# Redesigning a minibinder against a Bacillaceae transcriptional regulator

The starting design was a 91-residue minibinder that laid its first two helices against a largely hydrophobic surface of its target, a transcriptional regulator from Bacillaceae. All structures, and each change's effect on binding, were computed rather than measured.

Target sequence: MRKLVHPDLENIKLSSVLYALSDPLRLKMVMELLENGELSYKELNNNLPKSTRSHHFKVLRENGVTFTDIRGIQCFVSLRQTDLEKRFPGLLNLLYHAANQFNCKCSL

Starting design: GSKRSAAARFMASLLRYLAEFVIEGPSSKKERRLAKDIVEVLMAQFARFPAITRFLRRIRRILSGRDGRPPSEEEREEIRREFEAAVRELQ

Predicted complex (target, then binder):
């Protein structure tokens, strides 16, 4: 099973994107992707069980925030940056400002 | 550490963005469209929160005003007051 479900560009809803980002761990994951570009599942560090992490990746993917690319035994995640900018101009900049106001970076 | 959830802090940041957006004045058509869409999503989510709803209705009215004029000092003060009430309601 190599195929993952991603919504078509035309079907990405702003409400779905905002829902996907309302969880602090998903927001942190998105901020890491925004700062670093594409990352593997292994590089998106958290202290959650595998099933919980998999759920968060699924929510981000199915609500149009991220692409997951399967490369052999590894999965890589990237923001749908071009798509989100086309659909919701300025949204990514807003997310960057929102996260930085609360010191959500991993320096802790 | 804070006792507020990160979700509440993210929502407060969206409310702040909307307040600053209308106070700063002229904007592109695409930026205005995004702000309108965010208002509608938040209106639906916070329908039972009177201070947040009052703030969002003011923002929506300003965004629909089409003349693009920046708000007066009186309007800016009312926006600020309503924003602060909305943020308190999130807490």
């Amino acid at each position: 099973m190599r195929k993952l479900v991603h919504p078509d560009l035309e079907n990405i809803k702003l409400s779905s994107v905002l829902y996907a980002l309302s969880d602090p761990l998903r927001l942190k994951m998105v901020m890491e992707l925004l700062e670093n570009g594409e990352l593997s599942y292994k590089e998106l560090n958290n202290n959650l069980p595998k099933s919980t992490r998999s759920h968060h990746f699924k929510v981000l993917r199915e609500n149009g925030v991220t692409f997951t690319d399967i490369r052999g035994i590894q999965c890589f995640v990237s923001l749908r940056q071009t798509d989100l900018e086309k659909r919701f101009p300025g949204l990514l900049n807003l997310l960057y400002h929102a996260a930085n106001q609360f010191n959500c970076k991993c320096s802790l | 550490g804070s006792k507020r959830s990160a979700a509440a802090r993210f929502m407060a940041s969206l409310l702040r963005y909307l307040a600053e957006f209308v106070i700063e004045g002229p904007s592109s058509k695409k930026e205005r469209r995004l702000a309108k869409d965010i208002v509608e999503v938040l209106m639906a989510q916070f329908a039972r929160f009177p201070a947040i709803t009052r703030f969002l209705r003011r923002i929506r009215r300003i965004l629909s005003g089409r003349d693009g004029r920046p708000p007066s000092e009186e309007e800016r003060e009312e926006i600020r007051r309503e924003f602060e009430a909305a943020v308190r309601e999130l807490q």

On binder helix 1, Phe10 met target Leu21, Leu27 and Ala98, while binder Leu14 lay against target Leu18 and Leu94. On helix 2, Lys30 and Leu34 covered target Pro89 to Leu91, and Val41 rested on target Leu14, Ser15 and Leu18.

Each design was made from the best so far, called the parent sequence. Residues belong to the binder unless marked as the target's.

## 1. Leu34→Lys

Leu34 sat against target Gly90 and Leu91. Introduced into the parent sequence, Leu34→Lys produced a predicted loss in binding. The binder could not be placed reliably, perhaps because a charge suited this nonpolar patch poorly.

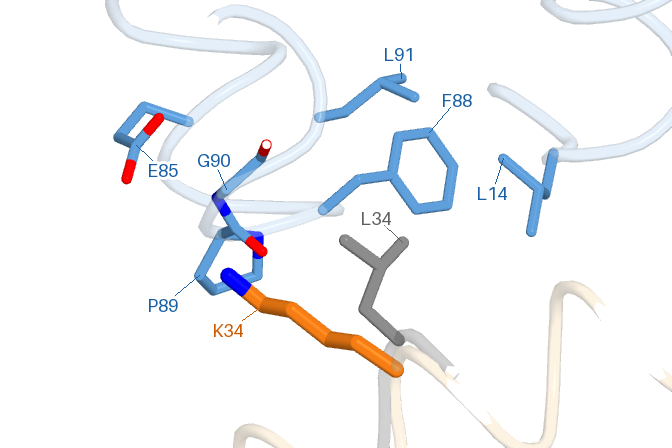
Leu34→Lys overlaid on the parent's pose, with the old side chain gray, the new one orange and target residues, including Gly90 and Leu91, blue. The close-ups each come from a single predicted structure, whose polar contacts are dashed; the description keeps to bonds found in a majority of the models.

## 2. Ala7→Arg and Met11→Tyr

Both helix 1 residues only grazed target Ser22. The variant behaved as a greatly improved binder in the prediction and became the parent sequence. Arg7 hydrogen-bonded to target Ser22, and Tyr11 settled against it too. Fuller coverage of the serine probably outweighed repulsion from nearby target Arg26, though neither change was tested alone.

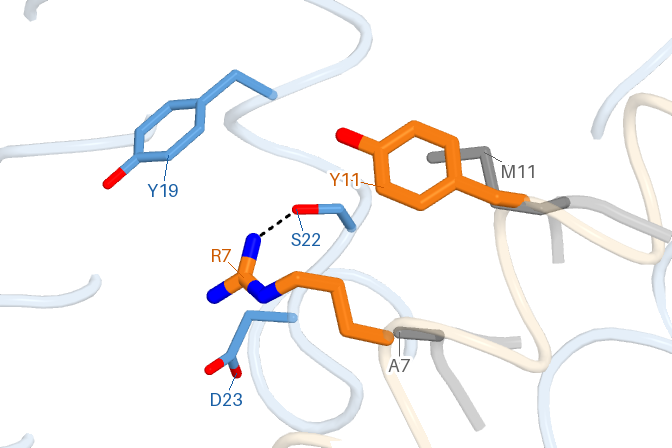
Ala7→Arg and Met11→Tyr with target Tyr19, Ser22 and Asp23.

## 3. Leu14→Asn and Lys30→Arg

Binder Leu14 contacted target Leu18, and Lys30 met target Pro89. With both changes introduced, binding was predicted to weaken. The binder sat differently, with Arg30 at target Ser22 and Asn14 skimming target Pro89, Gly90 and Leu94. Losing a hydrophobic anchor may have allowed the rearrangement.

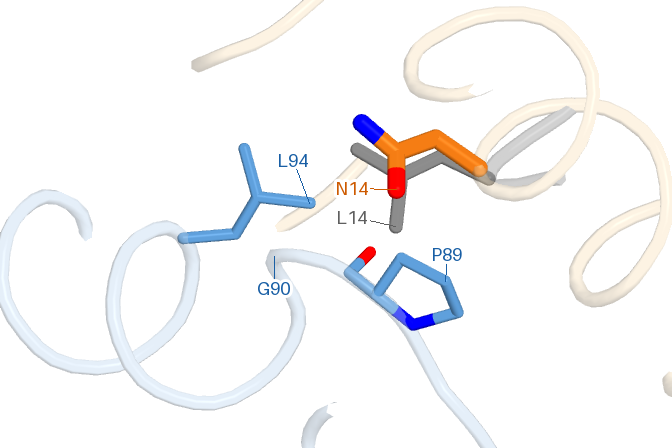
Leu14→Asn with target Pro89, Gly90 and Leu94, the parent overlaid on the variant's pose.

## 4. Leu14→Met and Ile38→Arg

Binder Leu14 leaned on target Leu18, while Ile38 on helix 2 brushed target Leu14 and Leu94. Given these changes, expected binding was greatly diminished. No dependable arrangement emerged, possibly because arginine brought a charge among leucines, although methionine may have contributed.

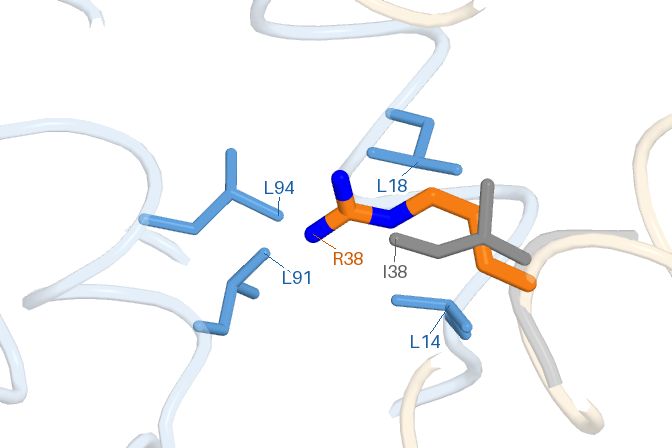
Ile38→Arg overlaid on the parent's pose, with target Leu14, Leu18, Leu91 and Leu94.

## 5. Ala6→Val and Asp37→Glu

Ala6 on helix 1 touched target Pro24, and Asp37 on helix 2 just reached target Leu14. Together, the changes gave a compromised predicted affinity. Val6 kept the proline contact, Glu37 grazed target Leu14 and Phe88, and Arg9 reached target Phe102. Arg7 exchanged its hydrogen bond to target Ser22 for a salt bridge with target Asp23, perhaps a poor trade.

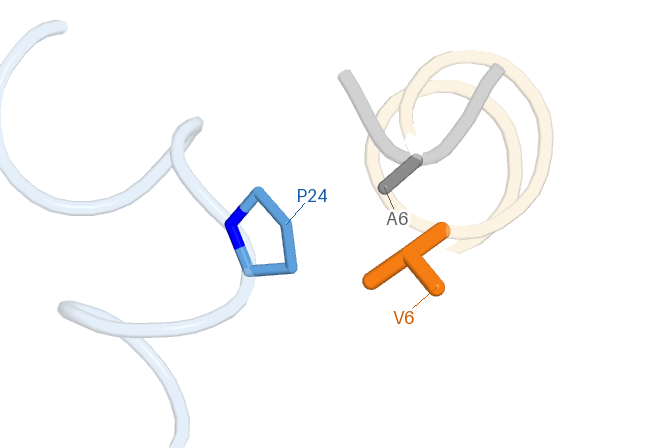
Ala6→Val with target Pro24.

## 6. Arg9→Leu and Val41→Ala

Arg9 on helix 1 had no lasting contact in this parent, whereas Val41 met target Leu14, Ser15 and Leu18. When both changes were applied, modelled binding weakened. Leu9 reached target Phe102, but Ala41 retained only target Ser15. Alanine was probably too short to reach the leucines.

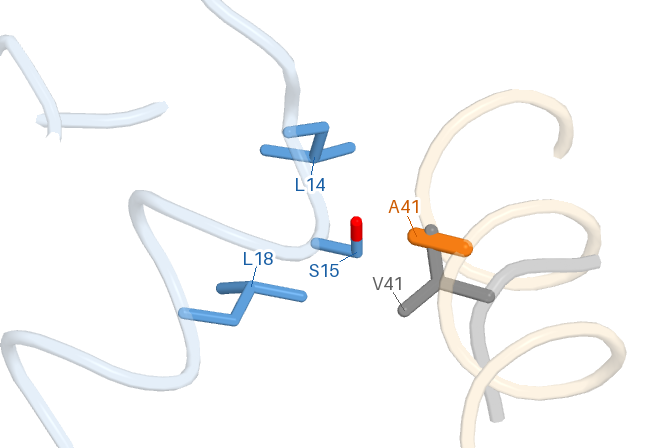
Val41→Ala with target Leu14, Ser15 and Leu18.

## 7. Ser13→Asn and Asp37→Ala

Ser13 on helix 1 lightly touched target Gln101 and Phe102, as Asp37 did target Leu14. Introduced into the parent sequence, the pair produced a large predicted loss in binding. The binder's position became uncertain. Asparagine may have crowded the interface, but the faint original contacts offered little explanation.

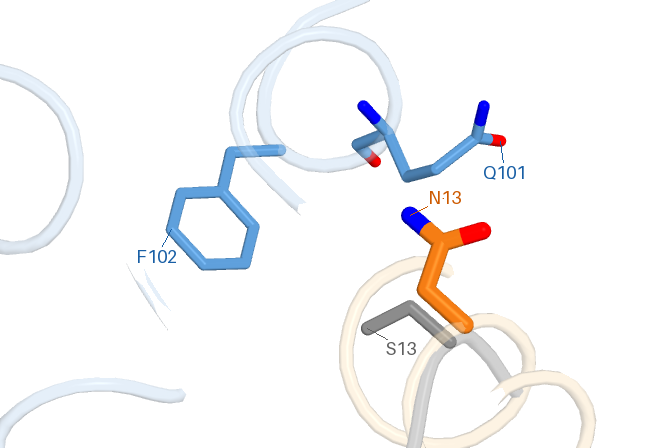
Ser13→Asn overlaid on the parent's pose, with target Gln101 and Phe102.

## 8. Phe10→Leu and Leu34→Ile

Phe10 lay against target Leu21, Ser22 and Leu27, and Leu34 against target Gly90 and Leu91. The variant was modelled as a severely compromised binder, without a reliable placement. Both replacements were hydrophobic, suggesting that shape also mattered at one or both sites.

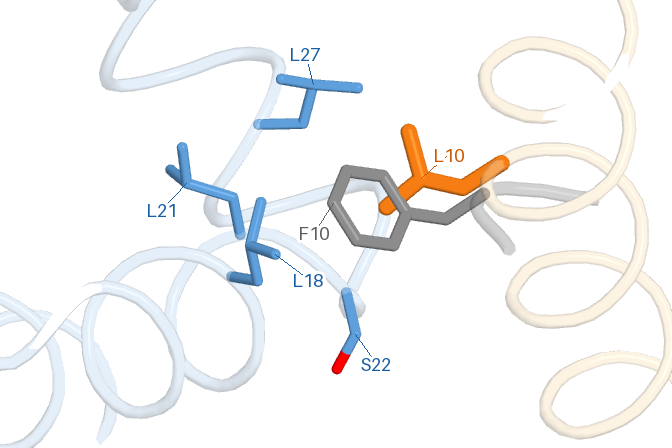
Phe10→Leu with target Leu18, Leu21, Ser22 and Leu27.

## 9. Ser13→Gly

Ser13 sat at the fringe of target Gln101 and Phe102. With glycine introduced, binding was predicted to improve, and the change was carried forward. Gly13 made no persistent contact. Removing the side chain may have eased the helix's approach, consistent with the loss when the larger asparagine was present.

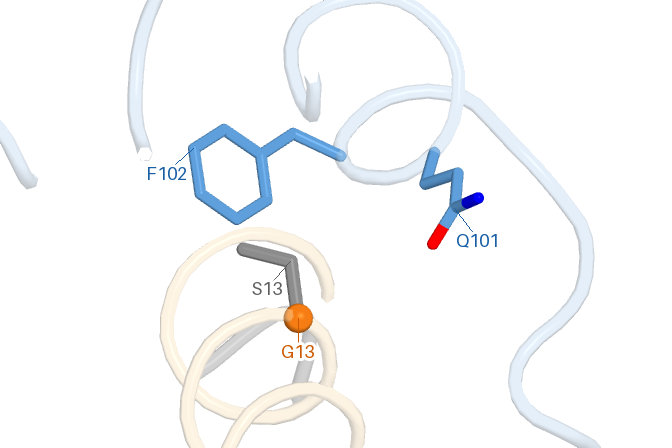
Ser13→Gly with target Gln101 and Phe102.

## 10. Ala12→Glu and Leu34→Gln

Ala12 on helix 1 had no regular target partner, while Leu34 covered target Gly90 and Leu91. Given both changes, expected binding fell sharply, and no convincing complex formed. Like lysine, glutamine was probably too polar for position 34, though Glu12 could have shared the blame.

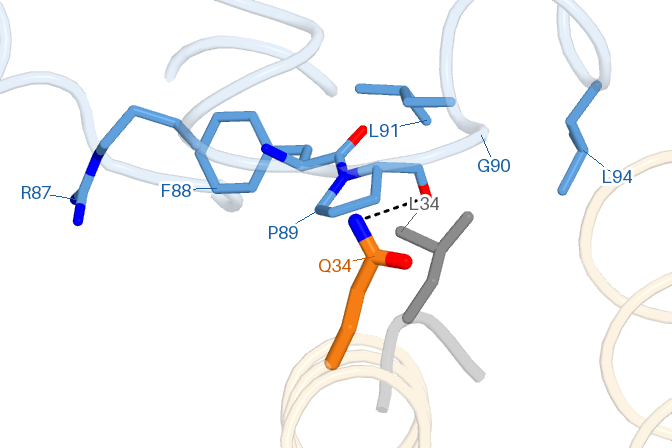
Leu34→Gln with target Phe88, Pro89, Gly90 and Leu91.

## 11. Phe10→Ile and Ala19→Tyr

Phe10 now contacted target Leu21, Ser22 and Phe102, and Ala19, further along helix 1, touched target Leu108. These changes gave a much lower computed affinity. The binder shifted: Ile10 met target Leu27 and Leu95, and Tyr19 found no stable partner. Binder Leu14 gained target Leu94, but Tyr11 lost target Ser22 and Phe83 lost target Cys106. The branched isoleucine may have seated the helix differently from the flat ring.

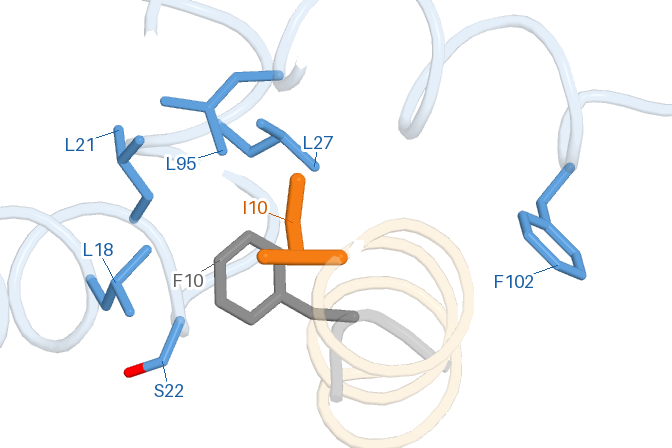
Phe10→Ile with target Leu21, Ser22, Leu27, Leu95 and Phe102.

## 12. Phe10→Asp and Ala12→Val

Phe10 nestled among target Leu21, Ser22 and Phe102, while Ala12 lacked a consistent contact. When both changes were applied, predicted binding weakened greatly. No trustworthy placement remained, most likely because burying a carboxylate in the ring's place was costly.

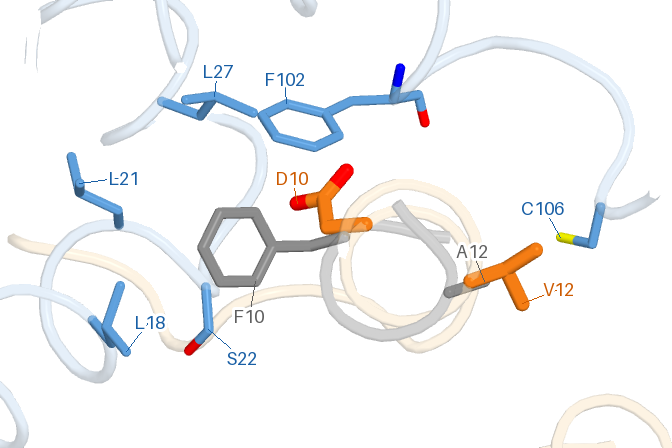
Phe10→Asp and Ala12→Val overlaid on the parent's pose, with target Leu21, Ser22, Phe102 and Cys106.

## 13. Arg9→Gln and Leu14→Asp

Arg9 skimmed target Phe102 and Asn103, and binder Leu14 met target Leu18. In the parent sequence, these changes produced a large loss in computed binding and left the complex ill-defined. As with asparagine, a polar residue at position 14 probably matched the target's leucines poorly.

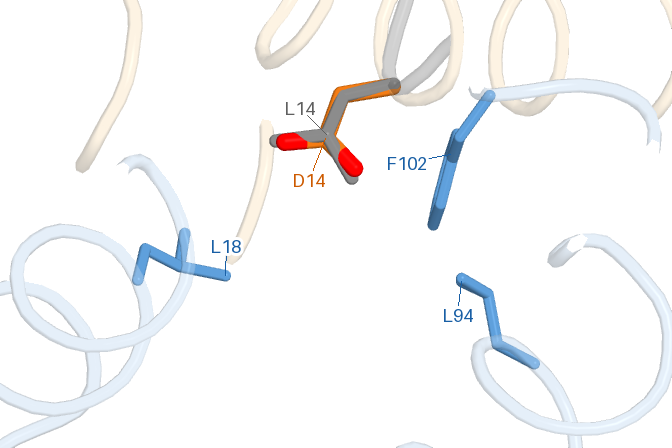
Leu14→Asp overlaid on the parent's pose, with target Leu18, Leu94 and Phe102.

## 14. Ala6→Leu and Val41→Ile

Ala6 faced target Pro24, and Val41 faced target Leu14, Ser15 and Leu18. The variant behaved as a far poorer binder in the prediction. Both positions kept their partners, while Leu34 gained target Leu14 and Arg7 lost its close fit against target Ser22. Extra bulk may have strained the interface, though the contacts hardly explained so large a loss.

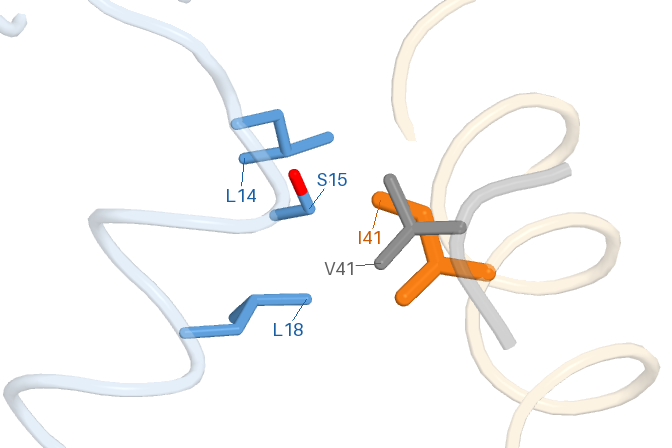
Val41→Ile with target Leu14, Ser15 and Leu18.

## 15. Leu34→Asp

Leu34 rested on target Gly90 and Leu91, where a loop entered a helix. With aspartate introduced, binding was predicted to weaken severely, and the binder had no clear seat. Both charges had now been disfavored here as single changes, suggesting a need for nonpolar contact.

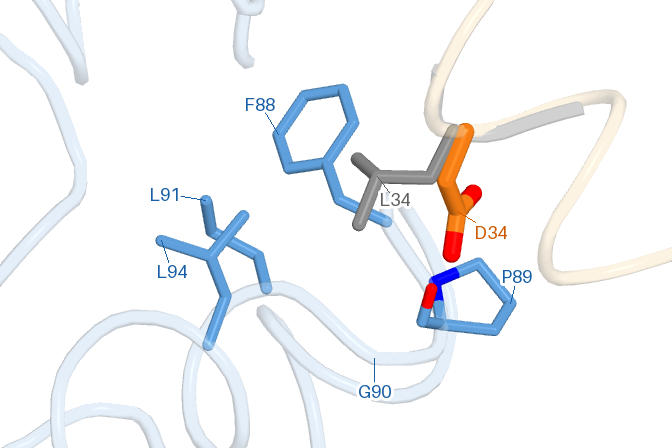
Leu34→Asp overlaid on the parent's pose, with target Gly90, Leu91 and Leu94.

## 16. Phe10→Met

Phe10 bridged target Leu21, Ser22 and Phe102. Given methionine, expected binding was greatly diminished, with no credible docking. This design isolated position 10 and suggested that a flexible hydrophobic chain could not replace the broad, rigid ring.

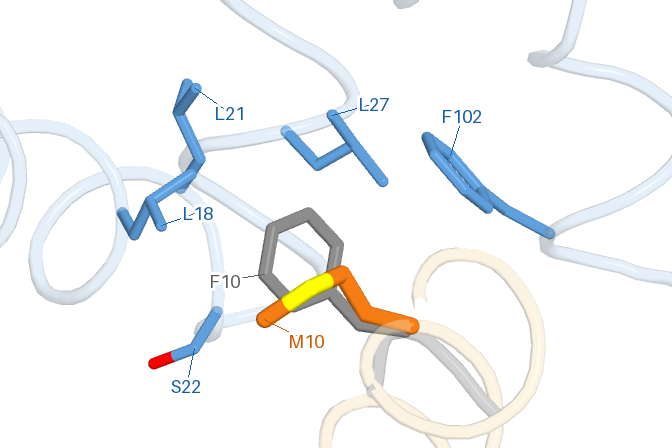
Phe10→Met overlaid on the parent's pose, with target Leu21, Ser22 and Phe102.

## 17. Phe21→Ala and Glu82→Asp

Neither Phe21 on helix 1 nor Glu82 on helix 4 consistently touched the target. Together, the changes gave an improved predicted affinity, and both entered the parent sequence. Neither new residue engaged the target, and Lys3 lost its contact with target Pro24, so the contacts did not explain the gain.

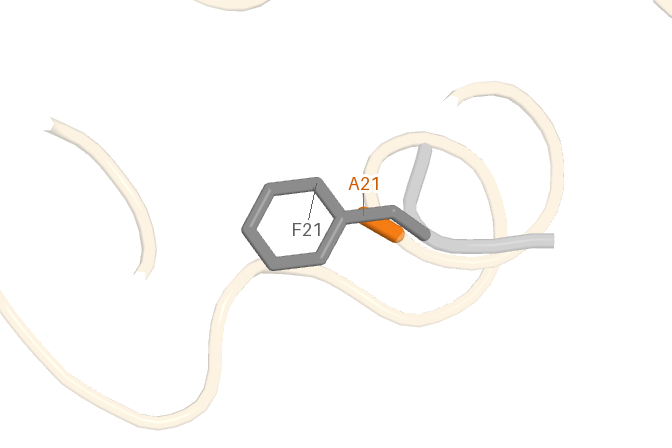
Phe21→Ala, with no target residue near enough to draw.

## 18. Ala19→Met

In this parent, Ala19 had no sustained target contact. When Ala19→Met was applied, modelled binding stayed about the same, and the parent sequence was retained. Met19 also found no partner, probably because it lay outside the main interface.

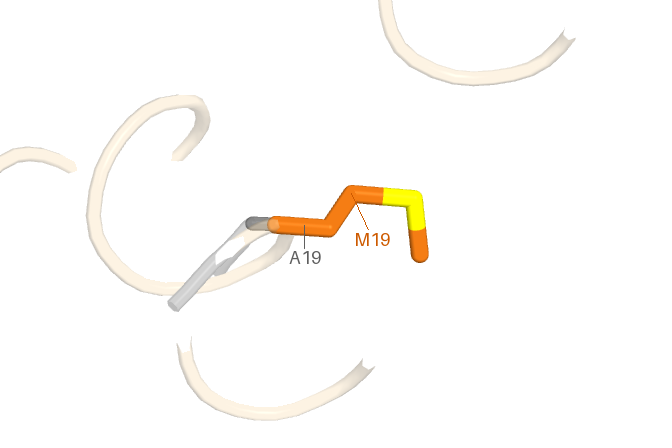
Ala19→Met, with no target residue near enough to draw.

## What this target wants from a binder

Design 17 was the best overall, carrying Ala7→Arg, Met11→Tyr, Ser13→Gly, Phe21→Ala and Glu82→Asp. It was predicted to bind far better than the starting design, with a confidently modelled interface.

Final design: GSKRSARARFYAGLLRYLAEAVIEGPSSKKERRLAKDIVEVLMAQFARFPAITRFLRRIRRILSGRDGRPPSEEEREEIRRDFEAAVRELQ

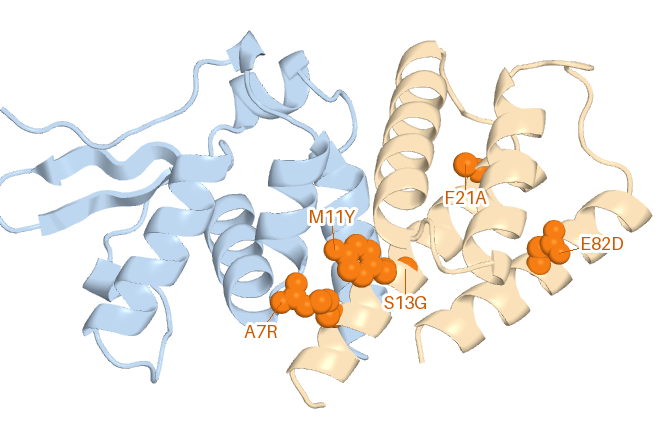
The final complex, with the target pale blue, the binder pale orange and side chains that differ from the start as orange spheres.

The predictions favored a closely fitted hydrophobic core. Position 10 called for phenylalanine, which ended among target Leu21, Ser22, Leu95 and Phe102. Leucine suited position 14, against target Leu18, and position 34, against target Gly90 and Leu91. Valine suited position 41, where designs with smaller or larger residues fared worse, although each carried a second change.

Around that core, they favored Arg7 and Tyr11 together at target Ser22, a small alanine at position 6 facing target Pro24, and glycine at position 13. The final model also had a salt bridge from Lys3 to target Asp23, a hydrogen bond from Arg9 to the backbone of target Phe102, and Tyr17 and Lys30 against target Leu94 and Pro89, respectively. Ala21 and Asp82 helped as a pair, for unclear reasons.

The predictions argued most directly against replacing the Phe10 ring or putting a charge at position 34. Paired changes also cautioned against polar residues at position 14, arginine at 38, and added bulk at 6 or 13.